# Mutating a minibinder against bacterial OsmC

The target was the bacterial OsmC protein.

Target sequence: MKIFYHTSATATGGRDGHTRVDDGSIGFDLVGFQNESGKVGTNPEQLFAMGYAACFDSAMNHVAPTLNLKPTKSSTTVGVGIGQKPDGAFGLDLDITITVEGLSLEDAKTLINKAHEVCPYSNATRGNVDVRLHVNVIQSFDL

Starting binder: GMKILIEETPRRVEIDGKEYWVAEVTATTEDGKTVTLRSPPQEKDIDEYYDKLAEEAIEKVFKQ

The predicted pose of the binder on its target:
């Protein structure tokens, strides 16, 4: 595999700490989802959801022309659950939804499946994390 | 033409302590009429149900 981009991030202080990209361009305070102090921040699950949604949306837009598909509107939503597995380790539970206008249901399914083949996050989670795919389609009908 | 939002969602359900999958399809018109249809519970492989459920949901939402 040829690597054409590299980045890194550093976190301190756990779920009530801080994380940042090491080049200093962006960082976030972290606050646990049960923290009631009023501290403003994000959490690892939200960051994963944002990264995966952005990655998947990019993959969808990349593959659409190769399939001769031209949605007039599109978006990607990633839902992230966190839980404890039977062996006591923690795991993620994932849902990916595309919402598209200007495609049939059949074409939207083709698109989400191809995006899922290409997306780096999908390839990182495959065979390890349950990832469910959903399509929402806005279709126009003549009356 | 009239726009319809068609949503296909896999759902988890628990029956007698076991988890199953249900294919759920919702069709919604621009004026807010809605029909939701579901497959029978399955242990896996619910993808085969979506096309039939979508066709039925679209037909029913137009008849409301």
């Amino acid at each position: 595999m040829k690597i054409f981009y590299h980045t890194s991030a550093t976190a301190t202080g756990g779920r009530d700490g801080h994380t940042r990209v090491d080049d200093g361009s962006i960082g976030f305070d972290l606050v646990g989802f049960q923290n009631e102090s009023g501290k403003v921040g994000t959490n690892p699950e939200q960051l994963f959801a944002m990264g995966y949604a952005a990655c998947f949306d990019s993959a969808m837009n990349h593959v659409a022309p190769t399939l001769n598909l031209k949605p007039t509107k599109s978006s990607t939503t990633v839902g992230v659950g966190i839980g404890q597995k039977p062996d006591g380790a923690f795991g993620l539970d994932l849902d990916i939804t595309i919402t598209v206008e200007g495609l049939s249901l059949e074409d939207a399914k083709t698109l989400i499946n191809k995006a899922h083949e290409v997306c780096p996050y999908s390839n990182a989670t495959r065979g390890n994390v349950d990832v469910r795919l959903h399509v929402n389609v806005i279709q126009s009908f003549d009356l | 033409g009239m726009k319809i939002l068609i949503e296909e969602t896999p759902r988890r359900v628990e029956i007698d302590g076991k988890e199953y999958w249900v294919a759920e399809v919702t069709a919604t018109t621009e004026d807010g009429k809605t029909v939701t249809l579901r497959s029978p519970p399955q242990e896996k492989d619910i993808d085969e149900y979506y096309d039939k459920l979508a066709e039925e949901a679209i037909e029913k939402v137009f008849k409301q």

All structures and binding outcomes here came from computation, not from experiment.

## Mutant 1: M2L and R12E

Binding-wise, the M2L/R12E mutant was predicted to be impaired. In the starting design, M2 on the binder's first strand made a backbone hydrogen bond with target F141 and rested against L143. Farther along that strand, R12 formed a salt bridge with target D93, though it also lay near the like-charged R132.

The mutant could not be placed reliably, so its contacts were unknown. A glutamate facing D93 could have turned attraction into repulsion, but the two mutations were not separated. The starting design remained the current lead.

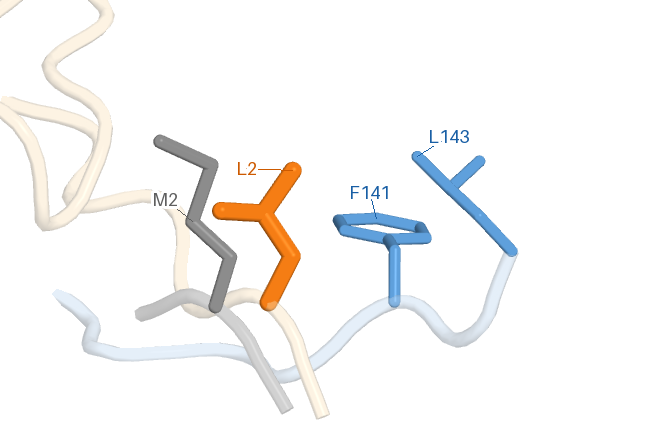
M2L beside target F141 and L143, with the old side chain in gray, the new one in orange and target residues in blue. Each close-up shows one of several predicted models, with close polar atoms joined by dashes; the text follows the consensus of the predictions, so the two can differ.

## Mutant 2: F62K

When it came to F62K, predicted binding got worse. F62, on the binder's helix, had leaned on target F141 and L143, two hydrophobic residues at the end of the target chain. The lysine mutant had no dependable bound structure. A charged side chain was plausibly a poor partner for that greasy patch, and the mutation was dropped.

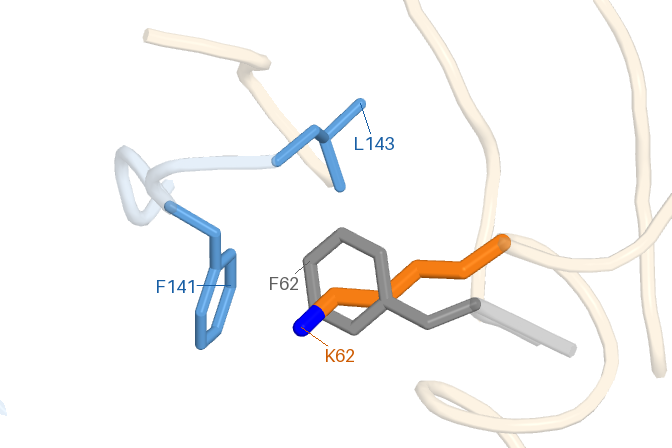
F62K with target F141 and L143.

## Mutant 3: I6V and E8K

Against the target, the I6V/E8K form was predicted to perform about on a par with the current lead. Both positions lay on the first strand. I6 had touched target L105 and Q139 and made a backbone hydrogen bond with V137. E8 had contacted L105 and V135, paired with the V135 backbone and formed a salt bridge with K109.

Shortening one side chain and reversing the other's charge next to K109 might have been expected to cost something. With the mutant's placement uncertain, contacts could not explain the even result. Neither mutation was kept.

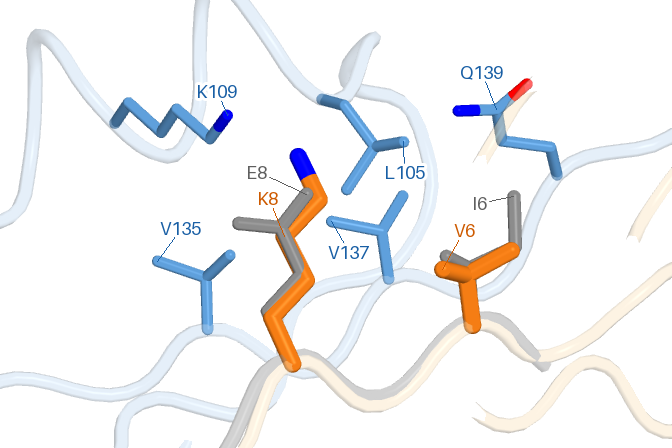
E8K and I6V laid onto the earlier design's pose, with target L105, K109, V135, V137 and Q139.

## Mutant 4: L5H

After L5H, the binder was predicted to bind more loosely. L5, on the first strand, had lain against target N136. Histidine brought a more polar, rigid ring that may have fitted less well there, but no trustworthy model of the complex emerged to confirm this. Leucine stayed.

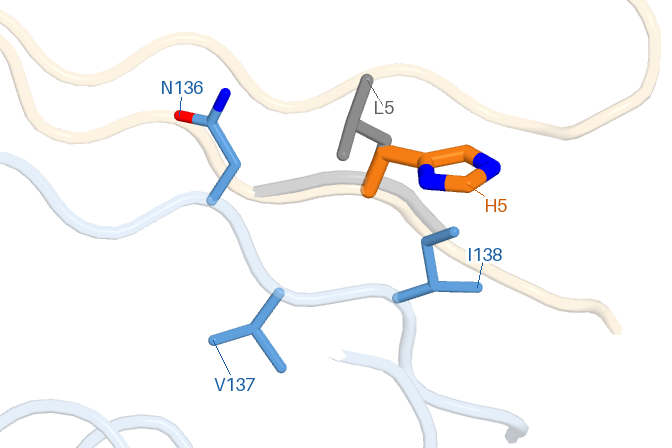
L5H laid onto the earlier design's pose, near target N136, V137 and I138.

## Mutant 5: E7Q and F62I

With E7Q and F62I, predicted binding improved. On the first strand, Q7 sat against target N136 just as E7 had, now with a neutral amide in place of a charge. On the helix, I62 kept the contact with target L143 but gave up the one that F62 had made with F141.

Unlike the earlier lysine, isoleucine preserved the hydrophobic character of position 62. Still, the contacts showed no obvious source for the gain, and neither mutation could be credited alone. This mutant became the current lead.

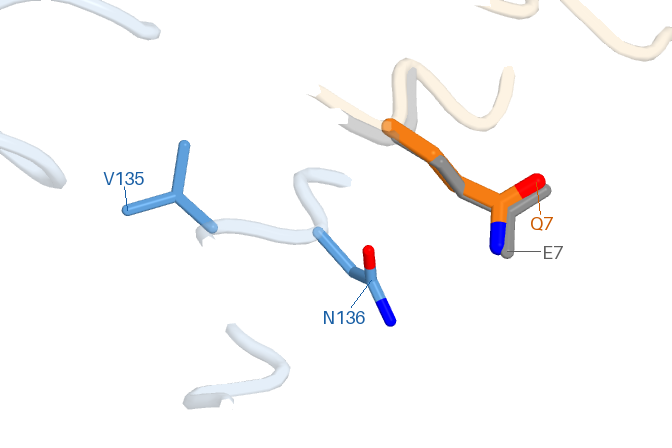
E7Q with target V135 and N136.

## Mutant 6: M2K and E8Y

Binding-wise, the M2K/E8Y mutant was modelled as impaired relative to the current lead. The binder shifted, and its first strand slid along the target by two residues. The backbone of K2 bonded to target L143, where M2 had bonded to F141. Y8 touched target L105 and V137 and paired with the V137 backbone, whereas E8 had paired with V135 and formed the K109 salt bridge.

The neighbors followed. Binder I4 switched its backbone partner from Q139 to F141 and reached L143, I6 paired with Q139, and K3 lost both its salt bridge to E101 and its contact with I138. The new register appeared to suit the side chains less well, though which mutation caused the slip was unclear. Both were discarded.

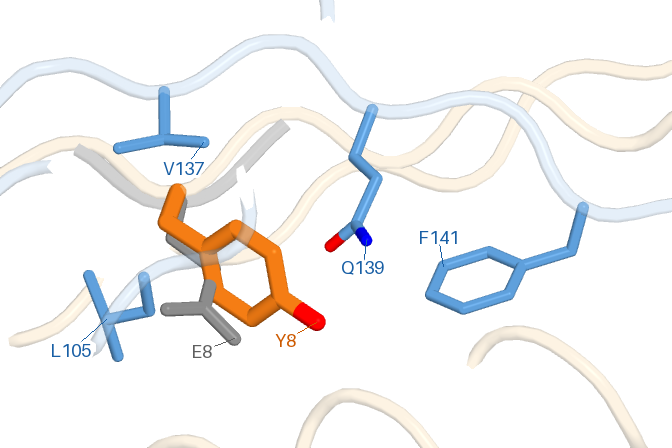
E8Y with target L105, V137, Q139 and F141, the old binder laid onto the new pose.

## Mutant 7: I4V

When it came to I4V, computed binding got worse. I4 had made a backbone hydrogen bond with target Q139 while its side chain pressed against F141. Valine suits a strand well but is one carbon shorter, so it may have covered the aromatic ring less fully. That remained an inference, because the mutant's position on the target was unresolved. I4 was retained.

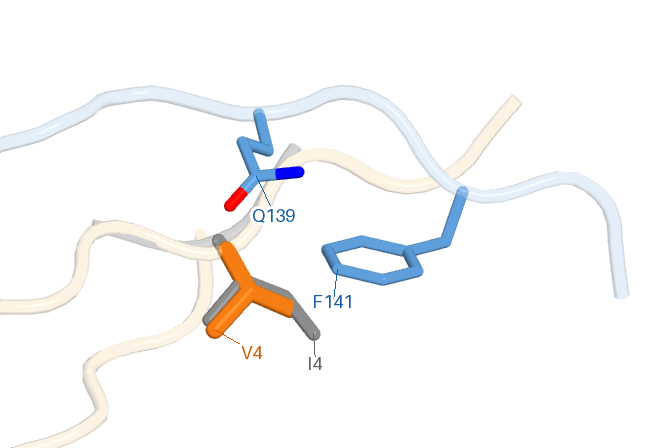
I4V laid onto the earlier design's pose, with target Q139 and F141.

## Mutant 8: M2Q and P10V

Against the target, the M2Q/P10V form was predicted to perform worse than the current lead. M2 had engaged target F141 and L143 at one end of the paired strand, and P10 had rested on H134 toward the other. Glutamine made the first site more polar, while valine removed proline's backbone constraint from the second. Either could have mattered, and no convincing bound arrangement was available to distinguish them. The current lead stood.

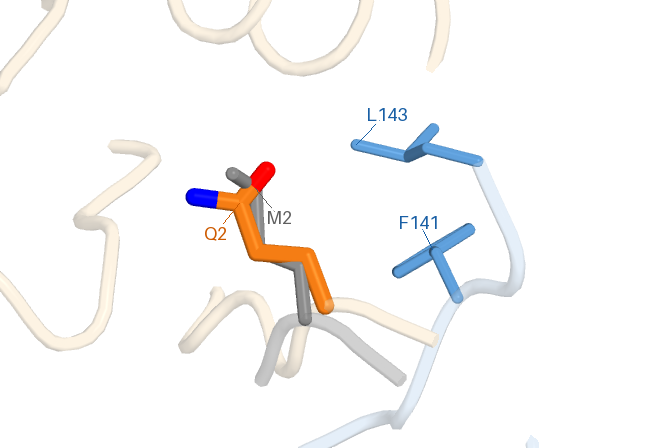
M2Q laid onto the earlier design's pose, with target F141 and L143.

## Mutant 9: E8V

After E8V, the binder was expected to bind more loosely. In the current lead, E8 touched target L105, formed a salt bridge with K109 and paired with the V135 backbone. The valine mutant's binding mode was uncertain. Its short side chain could not form the salt bridge and may have lacked the reach to compensate with hydrophobic contact at the target helix. It was not carried forward.

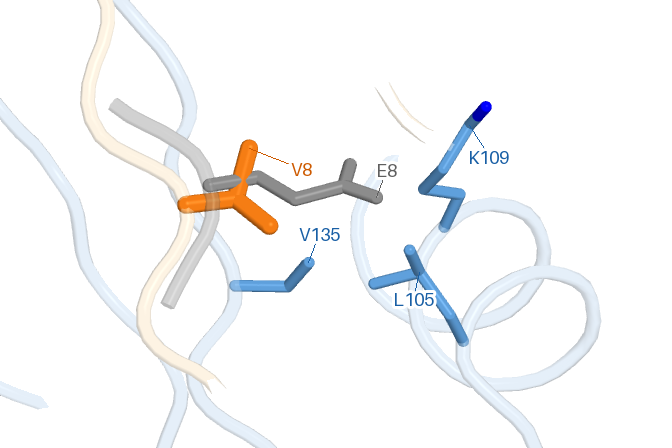
E8V with target L105, K109 and V135.

## Mutant 10: E8Q

With E8Q, predicted binding weakened. Glutamine kept roughly the shape of glutamate but lacked the charge that had paired with target K109, and the mutant settled into no clear position. Losing the salt bridge with nothing in exchange was a possible cause. However, the even result for I6V/E8K argued against a strict need for negative charge here. E8 stayed in the current lead.

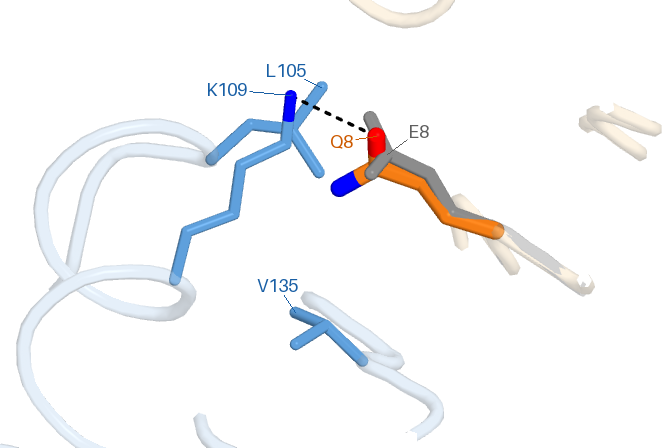
E8Q with target L105, K109 and V135.

## Mutant 11: K3E and E8N

Binding-wise, the K3E/E8N mutant was predicted to be severely impaired. K3, on the first strand, had formed a salt bridge with target E101 and lain against I138, while E8 had bridged to K109. The mutations removed the binder's side of both charge pairs, and E3 would have faced a like charge had the strand stayed put. This could account for the large drop, although the complex was too uncertain to inspect and neither mutation was tested singly. Both were dropped.

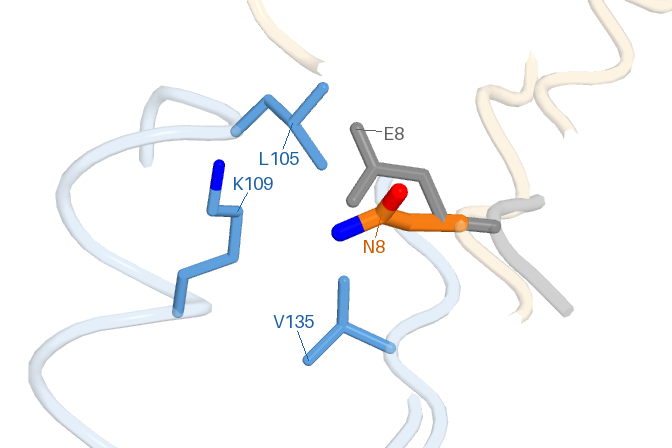
E8N with target L105, K109 and V135.

## Mutant 12: M2S and E8I

When it came to M2S with E8I, modelled binding got worse. Serine offered little to replace the contact between M2 and target L143. Isoleucine, branched close to the backbone like valine, gave up the K109 salt bridge and may have fitted poorly beside L105. Without a reliable structure, the loss could not be divided between them, and the current lead was unchanged.

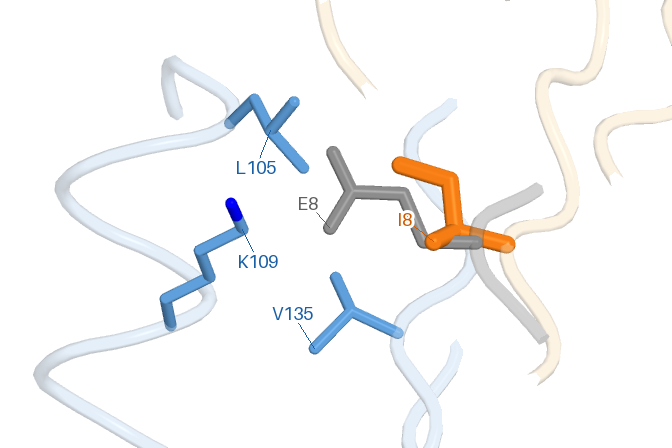
E8I with target L105, K109 and V135.

## Mutant 13: G1S and E8L

Against the target, the G1S/E8L form was predicted to perform far better than the current lead. At the binder's N-terminus, G1 had only grazed target F141 and D142, and S1 brushed these and S140. The larger change came at position 8. L8 lost the salt bridge but kept the V135 backbone bond, and its side chain nestled against target L105, K109 and V135. Binder P10 also gained a contact with L133.

Leucine branches farther from the backbone than valine or isoleucine and is less bulky than tyrosine. That shape may have let it fill the space between the target's strand and helix, using the hydrocarbon stem of K109 as a hydrophobic surface. The contacts pointed toward L8, but a contribution from G1S could not be excluded. This mutant became the current lead.

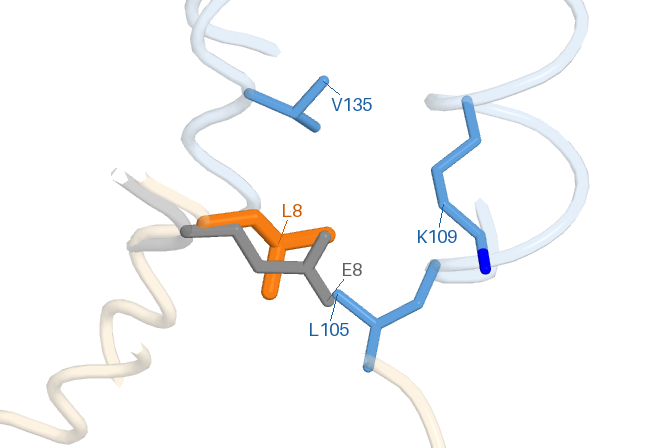
E8L with target L105, K109 and V135.

## Mutant 14: Q7E and I62T

After Q7E and I62T, the binder was predicted to bind far more loosely. The restored E7 only skimmed target N136, where Q7 had sat firmly. T62 made no lasting contact with the target, whereas I62 had rested on L143. The binder also shifted: I6 came away from L105, and L8 lost both its K109 contact and its backbone bond to V135.

As with F62K, a polar residue at position 62 may have loosened the hold on the target's hydrophobic end, though the returning charge at position 7 could have contributed. Q7 and I62 were retained.

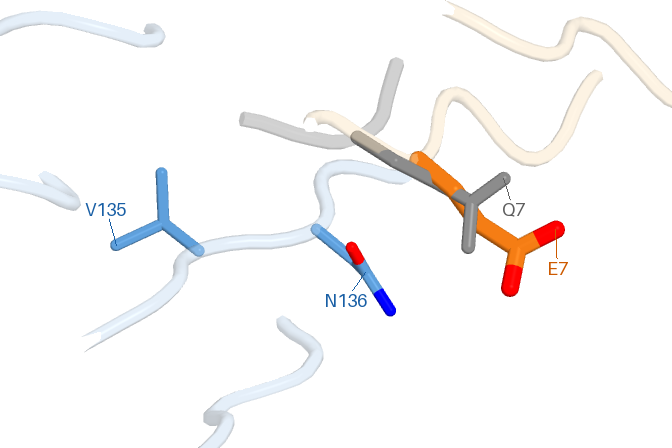
Q7E with target V135 and N136.

## Mutant 15: I46V

With I46V, computed binding weakened. Position 46 lay in a binder loop, and neither isoleucine nor valine touched the target consistently. Interface contacts therefore did not explain the result, although an effect on the binder's own fold was possible. The mutation was dropped.

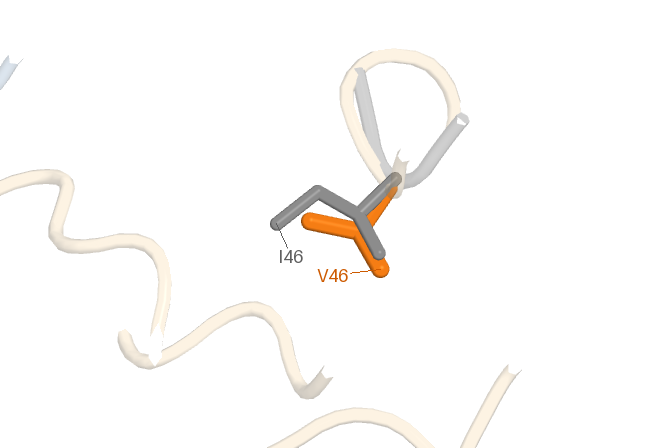
I46V, with no target residue close enough to be drawn.

## Mutant 16: T9S

Binding-wise, the T9S mutant was predicted to be improved. T9, on the first strand, had made only glancing contact with target H134. S9 settled against that histidine and formed a hydrogen bond with it. Serine kept threonine's hydroxyl while shedding its methyl group, which may have allowed a closer approach. Because it was made alone, this mutation could be credited with the gain, and the mutant became the current lead.

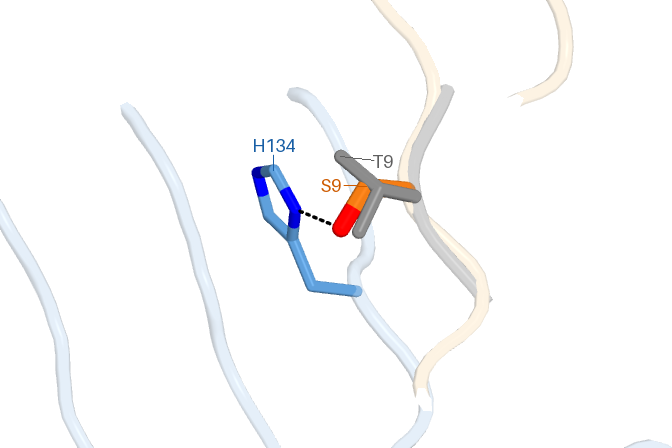
T9S with target H134.

## The resulting design

The best design overall was mutant 16, which carried G1S, E7Q, E8L, T9S and F62I. It was predicted to bind far better than the starting design, and its interface was modelled with confidence.

Final binder: SMKILIQLSPRRVEIDGKEYWVAEVTATTEDGKTVTLRSPPQEKDIDEYYDKLAEEAIEKVIKQ

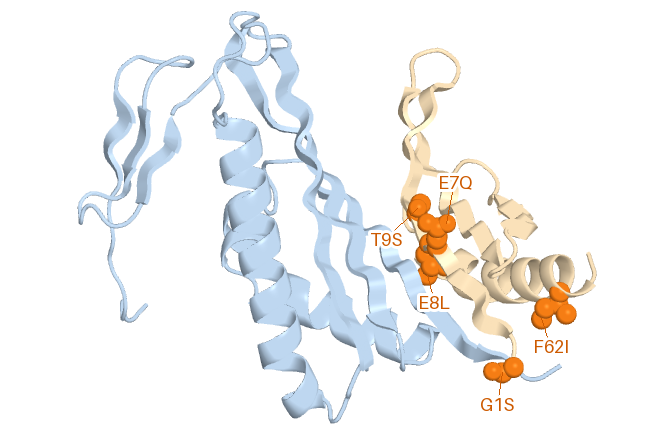
The whole final complex, with the target in pale blue, the binder in pale orange and side chains that differ from the start as orange spheres.

## What this target wants from a binder

The predictions favored a binder strand paired with the target's last strand, with binder positions 2, 4, 6 and 8 making backbone hydrogen bonds to F141, Q139, V137 and V135, respectively. Hydrophobic side chains suited these positions. M2, I4 and I6, joined by I58 and I62 from the helix, covered target F141 and L143. At position 8, the best designs placed leucine against L105, K109 and V135.

Polar contacts flanked this core. Binder Q7 lay against N136, and the small hydroxyl-bearing S9 bonded to H134. Salt bridges linked binder K3 to E101, R12 to D93 and D130, and D51 to K109. Binder P10 rested along R132 to H134, and W21 against R132.

The predictions disfavored shortening I4, histidine at position 5, valine or glutamine at position 8, polar residues at position 62, and even a small trim of the loop residue I46. Replacing M2, reversing the charge of K3 or R12, and slipping the strand register also looked unfavorable, though each was seen only in double mutants.